# Mutating an antibody Fv against a Prevotellaceae protein

The target is a putative metal-binding protein from Prevotellaceae, or possibly one domain of it.

Target sequence: MEYHAHEVLGMMLGQTFTDASLISAMHNTFGNDAKYYSCSQNDMTAEQLIAFLKSKGKFVEVDGGYTVNTAPGGSCGH

Starting Fv, with heavy (HC) and light (LC) chains each numbered sequentially: VH: EVKLQQSGAELVKPGASVKLSCTASGFTITNSYIHWVKQRPGQGLEWIGRINVSSGSTKYDPKFQGKATITVDMYSNIAYLRLTSLTSEDTAVYYCGRNSIVDPDILWGAGTTVTVSS VL: DIELTQSPSSVPVTLGESVSISCRSSTSLYDYIEGNLLYWFLQRPGQSPQLLIYYASNRASGVSDRFSGSGSGTDFTLRISRVEAGDFGVYYCLQAKSIPFTFGSGTKLEIK

A model of the two together, with the target as the first chain:
Amino acid sequence: MEYHAHEVLGMMLGQTFTDASLISAMHNTFGNDAKYYSCSQNDMTAEQLIAFLKSKGKFVEVDGGYTVNTAPGGSCGH
Amino acid sequence: EVKLQQSGAELVKPGASVKLSCTASGFTITNSYIHWVKQRPGQGLEWIGRINVSSGSTKYDPKFQGKATITVDMYSNIAYLRLTSLTSEDTAVYYCGRNSIVDPDILWGAGTTVTVSS
Amino acid sequence: DIELTQSPSSVPVTLGESVSISCRSSTSLYDYIEGNLLYWFLQRPGQSPQLLIYYASNRASGVSDRFSGSGSGTDFTLRISRVEAGDFGVYYCLQAKSIPFTFGSGTKLEIK
Repeated sequence: MEYHAHEVLGMMLGQTFTDASLISAMHNTFGNDAKYYSCSQNDMTAEQLIAFLKSKGKFVEVDGGYTVNTAPGGSCGH
Repeated sequence: EVKLQQSGAELVKPGASVKLSCTASGFTITNSYIHWVKQRPGQGLEWIGRINVSSGSTKYDPKFQGKATITVDMYSNIAYLRLTSLTSEDTAVYYCGRNSIVDPDILWGAGTTVTVSS
Repeated sequence: DIELTQSPSSVPVTLGESVSISCRSSTSLYDYIEGNLLYWFLQRPGQSPQLLIYYASNRASGVSDRFSGSGSGTDFTLRISRVEAGDFGVYYCLQAKSIPFTFGSGTKLEIK
């Protein structure tokens, strides 16, 4: 099953994560075998999506890890 | 130092198949997308498709479904484009391009000329 | 398929002049996560494409600050300041918002 990156951002709202706790939360929410996509990217692992979202500046550093502050839905026409 | 080396020019007959290669030098192609682009003589650029190197997942422009197959050998750092049932419309320069999962910058090969001639 | 319309199709220019070229998309290229999924390339005669601008406004590594991209959504502009001999060739925009990714038809920059 492939999930859009905005679903992961939505899951993160109101919570603080480390890489380890985010991977665990993604596995618990979407499944251990889930893959992730964005408009330009597909078939990413949880680790790849986290690196991708960091590279896009989507995480805000806070005490104890990072969080997100918004997660609007999106559509890529895939 | 960091480059994509594409295979040499091909002169092929109609109805044949050809397999073009794109070899990474100075980096490994894991965590990359490899794209293939077609340019017919005097024409613009057409995106053929891409492969997620780590997973083998491919995406194609529907126009190239059945014409083109993109594969990769991660151990040799080579991506391939196979073109089948060649016609004169397949005469073109074919470019490979690479981007990483996190870096949108694109590294291009120099292109491979395919000429389909009877 | 997303259609990209480039204008003009060609533009004669004198060395040292500045020029702008346009790319218009049939639908918005904006994505909350990735920004404006629009790229600009230069293809010099007989050469492979060279990435100039990614995400509408970011210069690729090693690209002169004489090149700048602007715009969002559906309307995008590439500006070339103080045109040099190496700037002549065909400029293409490319969208990566939706598969199949598509190029514009090109704008040829030629010496006047």

Every structure and change in binding described here is predicted, and none is measured.

## HC S55G

What happens when HC S55, in CDR-H2, becomes glycine?

Result: The variant is expected to be a stronger binder and becomes the incumbent. Serine's hydrogen bond to target D43 disappears, but HC N52 now rests against D43 and the HC S57 backbone bonds to it. Glycine may let the loop settle around this aspartate.

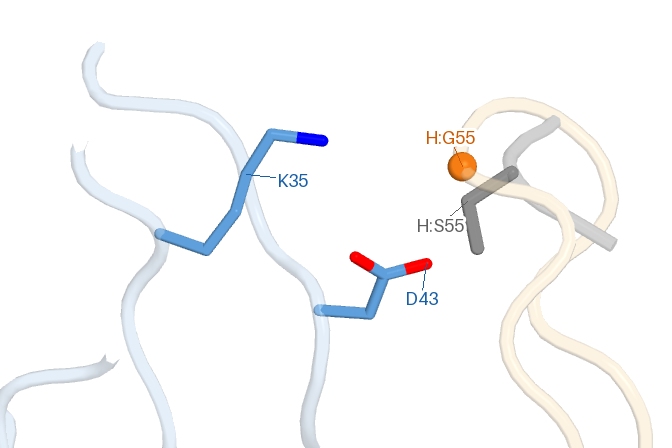
HC S55G near target K35 and D43, with the old side chain gray, the new one orange and target residues blue. Dashes in these pictures mark polar contacts in a single prediction; the text follows the consensus of the predictions, so the two can differ.

## HC Y33L and LC L37M

How does the incumbent respond to HC Y33L with LC L37M?

Result: Binding is much less likely by the model, so neither mutation stays. Leucine in CDR-H1 still lies against target Q41 but cannot make tyrosine's hydrogen bond to the target N42 backbone. LC M37 moves closer to target S40. The missing bond is a plausible cost, though the mutations are not separated.

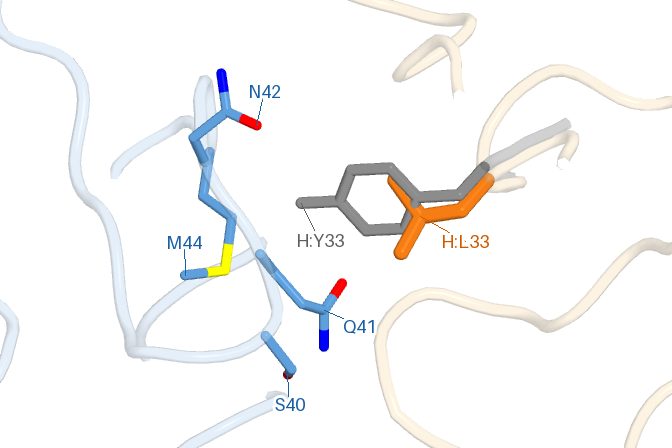
HC Y33L beside target S40, Q41, N42 and M44.

## HC N52Y with LC L37M, A96F and S98I

What follows from combining HC N52Y with LC L37M, A96F and S98I?

Result: This variant is expected to be a far weaker binder and is dropped. It cannot be placed reliably on the target. HC N52 bonds to the backbone of target N42 and D43 in the incumbent, while the LC positions skim target C39, S40 and C76. The added bulk may crowd these loops.

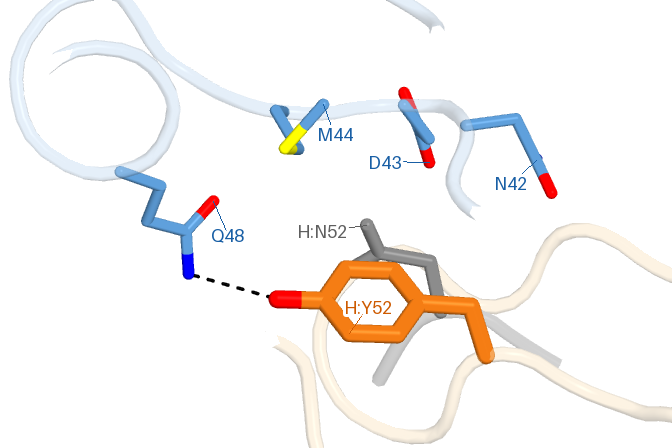
HC N52Y with target N42, D43, M44 and Q48.

## LC Y32D

What does aspartate do in place of tyrosine in CDR-L1?

Result: The model makes binding less likely, and tyrosine stays. Aspartate keeps the backbone bond to target K58, bonds to target H6 and touches G73 and G74, but gives up the ring's contact with target A71 and P72. That nonpolar contact appears to be worth more.

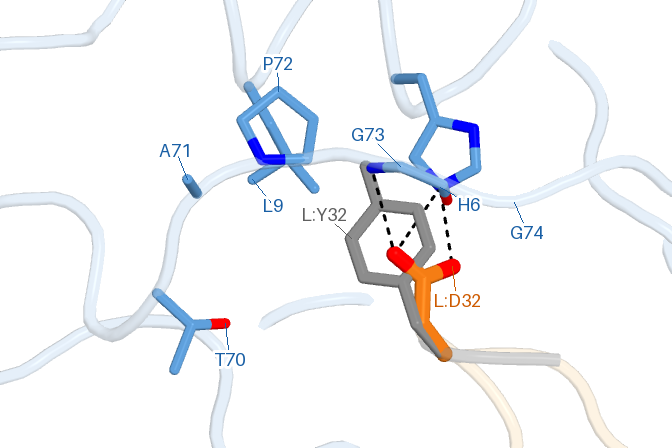
LC Y32D among target H6, A71, P72, G73 and G74.

## HC N52D and LC Y32H

How do HC N52D and LC Y32H fare together?

Result: A much weaker binder is expected, leaving the incumbent unchanged. No dependable binding arrangement emerges. HC D52 would put a negative charge beside target D43, and LC H32 offers target P72 a smaller, more polar ring. Either could contribute.

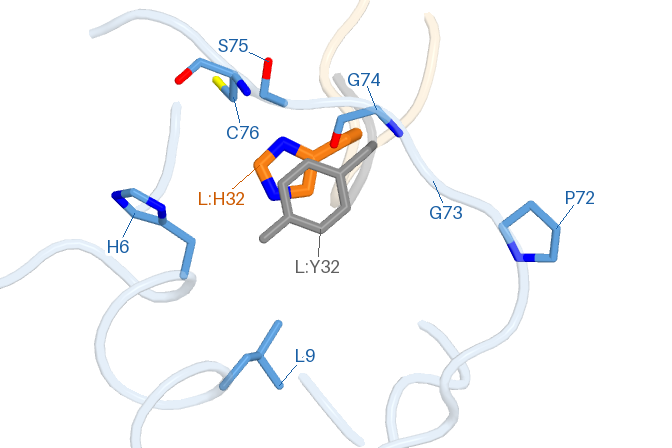
LC Y32H near target H6, L9, P72 and G73.

## HC N99D and I101M with LC Y32R and I33M

What comes of HC N99D and I101M in CDR-H3, plus LC Y32R and I33M in CDR-L1?

Result: The variant is far less likely to bind, by the model, and is discarded. HC D99 has no lasting contact, and HC M101 lacks isoleucine's backbone bond to target Q41. LC R32 leaves target A71 and P72, while LC M33 loses target L9. Both loops seem to fit less well, but no single mutation can be blamed.

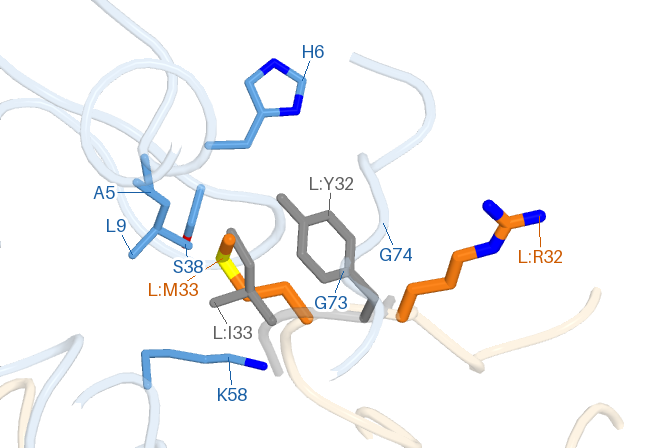
LC I33M and Y32R with target A5, H6, L9, K58 and G73.

## HC V102M and LC K97T

What if the CDR3 loops take HC V102M and LC K97T?

Result: Predicted binding weakens, and both are set aside. HC V102 sits against A51 and S55 on a target helix, whereas methionine reaches toward target Q41, M44, Q48 and F52. LC T97 only grazes target C39, which lysine leans against. Contacts from HC N31 to target Q48 and HC N52 to target D43 also go, which may offset methionine's gains.

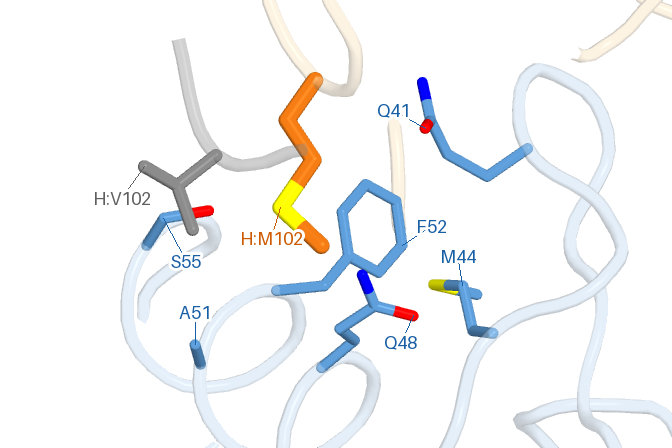
HC V102M among target Q41, M44, Q48, A51, F52 and S55.

## HC N52Q and LC A96R

What is the effect of pairing HC N52Q with LC A96R?

Result: The pair is more likely to bind, by the model, and forms the new incumbent. The longer glutamine gives up the target N42 backbone, retains D43 and adds a hydrogen bond to target Q48. LC R96 rests against target S40, which alanine scarcely reaches, and HC N99 bonds to target Q41. Extra reach may help at either position.

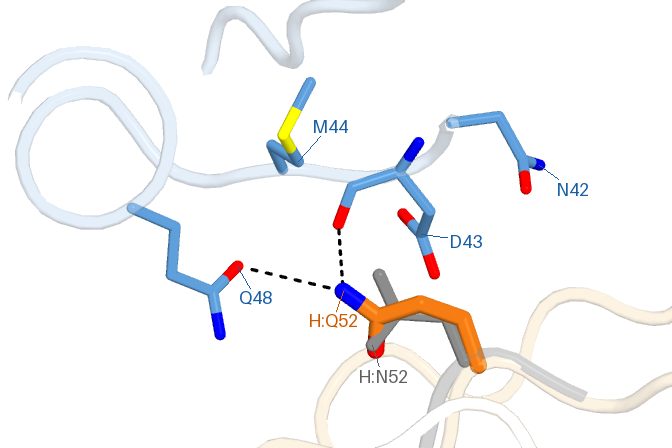
HC N52Q alongside target N42, D43, M44 and Q48.

## LC Y55H

What changes when histidine replaces this CDR-L2 tyrosine?

Result: Expected binding is about the same, and the incumbent stands. Tyrosine bonds to and lies against target K56, while the shorter histidine just brushes it. This contact seems dispensable.

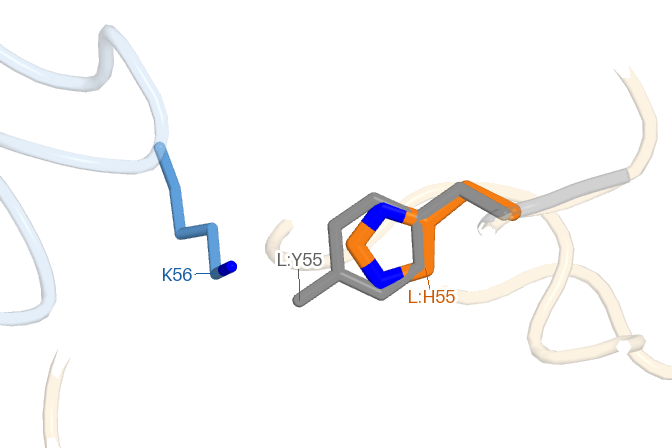
LC Y55H next to target K56.

## HC S32D

How does a negative charge at HC S32 affect the design?

Result: The variant is about as likely to bind, by the model, and is not adopted. Neither residue holds a contact with the target. Elsewhere, HC I101 gains target M44 and F52 while HC N99 loses its bond to target Q41, changes that may balance.

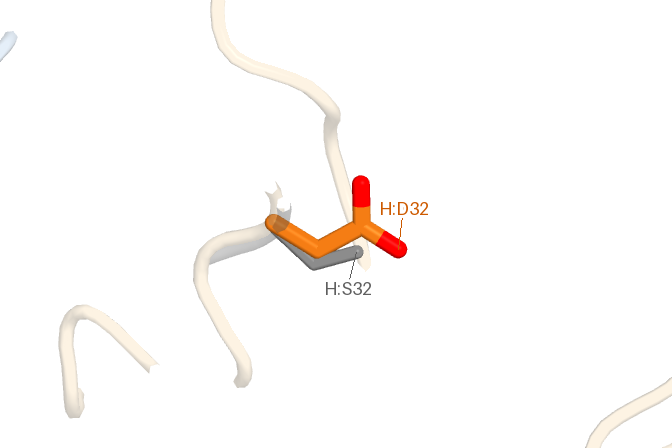
HC S32D, with no target residue close enough to draw.

## HC Y33N

What happens with asparagine at HC Y33?

Result: It is expected to be a weaker binder, so tyrosine remains. Asparagine bonds to target Q41 but loses the ring's close contact with it and the bond to the target N42 backbone. Leucine also misses that bond, suggesting that this position needs both length and a polar tip.

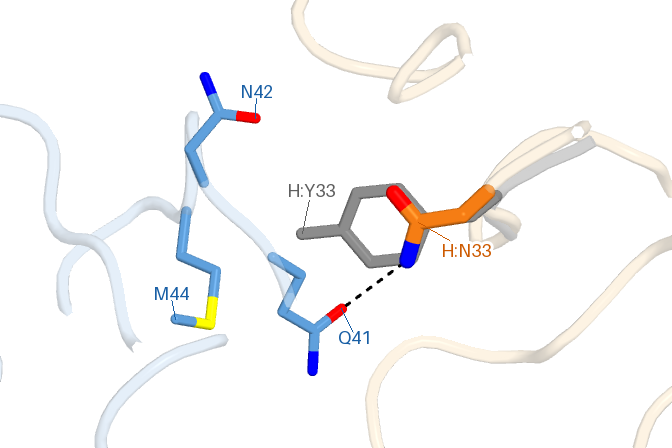
HC Y33N facing target Q41, N42 and M44.

## HC R50S

What follows when HC R50, in CDR-H2, shrinks to serine?

Result: The model sees little change in the likelihood of binding, and arginine is retained. Its hydrogen bonds to target N42 and the S40 backbone vanish, and serine makes no lasting contact. HC Y33 now leans on N42 and may compensate.

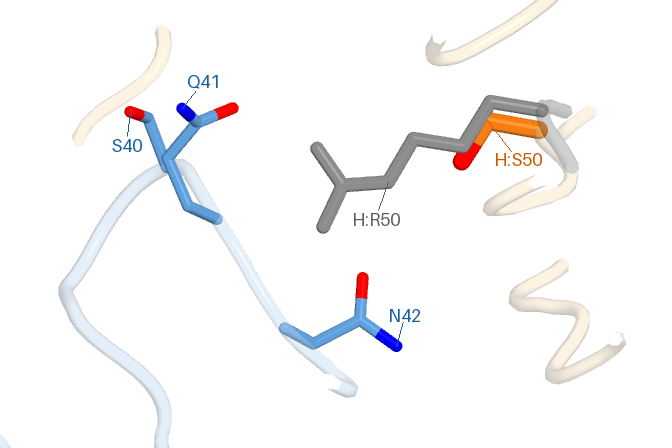
HC R50S near target S40, Q41 and N42.

## HC G55K

How does lysine fare in place of HC G55?

Result: A far weaker binder is expected, and glycine stays. Despite its positive charge, lysine only skims target D43 and K35. The backbones of HC G56 and S57 lose their bonds to D43, although the S57 side chain gains one. As the serine comparison also suggests, the loop's shape may depend on glycine.

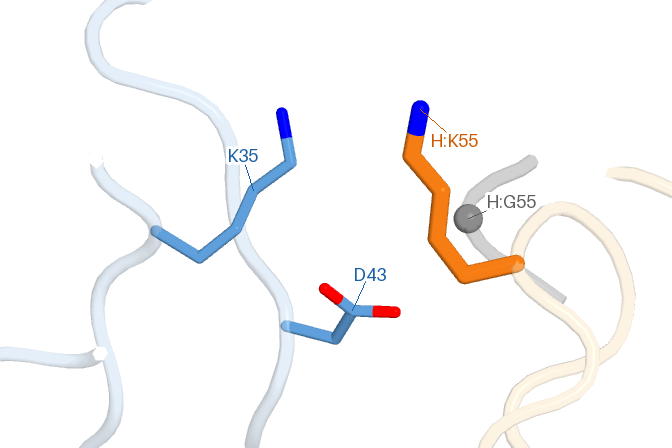
HC G55K close to target K35 and D43.

## HC I29L with LC G35D, Y55H and K97F

What results from HC I29L together with LC G35D, Y55H and K97F?

Result: This combination is expected to be a stronger binder and takes over as incumbent. LC F97 keeps lysine's contacts with target C39 and C76 and adds S75, to which LC D31 now bonds. HC L29 and LC D35 have no steady contacts, and LC Y55H makes little predicted difference alone. A ring against the cysteines is a plausible explanation, but it is not tested separately.

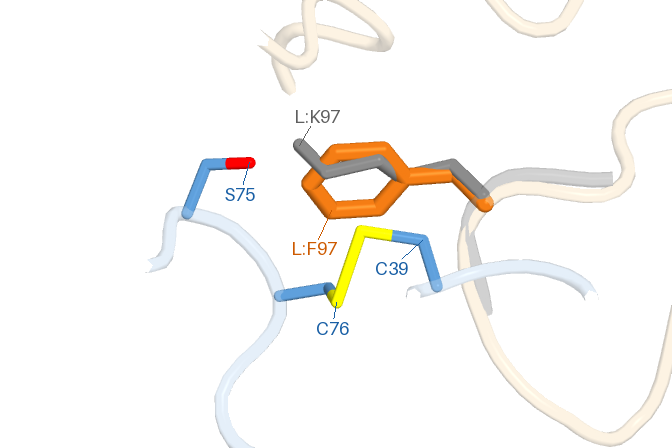
LC K97F with target C39, S75 and C76.

## HC S57D and LC D31T

What do HC S57D and LC D31T do together?

Result: By the model, binding becomes much less likely, and the incumbent holds. HC D57 loses serine's bonds to target N42 and D43, perhaps through repulsion from D43. LC T31 keeps target C39 but loses the bond to S75. The Fv also shifts on the target, breaking bonds made by HC N31 and R50.

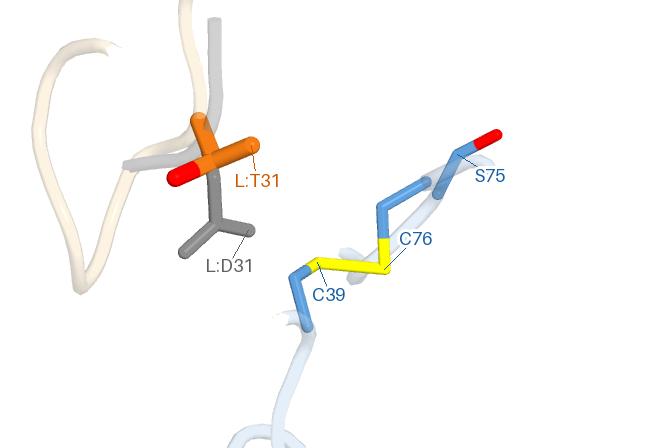
LC D31T beside target C39, S75 and C76.

## LC I33G

What happens when LC I33 becomes glycine?

Result: The variant is expected to be a much weaker binder and is rejected. Isoleucine nestles among target A5, L9, F52, L53 and K56, a largely hydrophobic patch formed by helices. Without that side chain, the Fv finds no reliable placement, which suggests that it acts as an anchor.

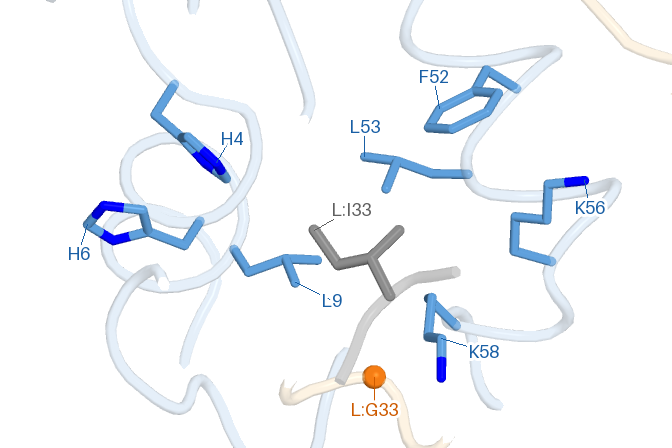
LC I33G laid onto the incumbent's pose, near target L9, F52, L53 and K56.

## What the target wants from a binder

The best design carries HC I29L, N52Q and S55G with LC G35D, Y55H, A96R and K97F. It is expected to be a far stronger binder than the start, and its interface is modelled with confidence.

Final sequence: VH: EVKLQQSGAELVKPGASVKLSCTASGFTLTNSYIHWVKQRPGQGLEWIGRIQVSGGSTKYDPKFQGKATITVDMYSNIAYLRLTSLTSEDTAVYYCGRNSIVDPDILWGAGTTVTVSS VL: DIELTQSPSSVPVTLGESVSISCRSSTSLYDYIEDNLLYWFLQRPGQSPQLLIYHASNRASGVSDRFSGSGSGTDFTLRISRVEAGDFGVYYCLQRFSIPFTFGSGTKLEIK

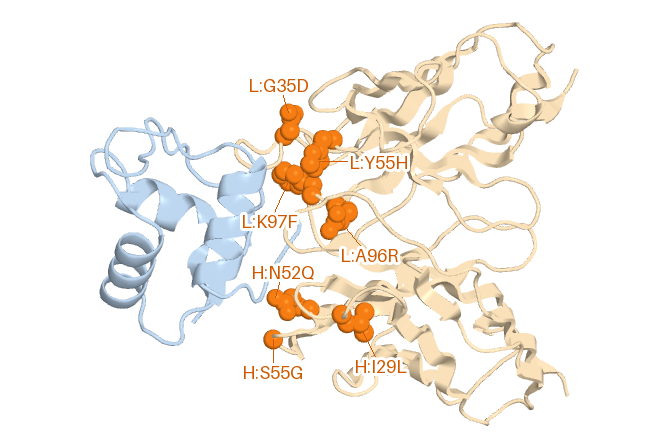
The final complex, with the target pale blue, the binder pale orange and side chains that differ from the start as orange spheres.

The predictions favor hydrophobic contact from CDR-L1: isoleucine at LC 33 against target L9, F52 and L53, and tyrosine at LC 32 against target P72. LC E34 bonds to target S38 through S40 and HC V102 meets target A51 and S55, though neither is tested alone.

Along target Q41 through D43, they favor neutral hydrogen bonding, with tyrosine at HC 33 and glycine at HC 55, which seems to let the neighboring backbone reach D43. HC Q52, LC R96 and LC F97 also fit, with support only from combined mutations. HC R50 and LC Y55 look replaceable despite their hydrogen bonds.

The predictions argue against stripping the side chain at LC 33, shortening the tyrosines at HC 33 and LC 32, or placing lysine at HC 55. Less certainly, they discourage acidic residues at HC 52 and 57, beside target D43.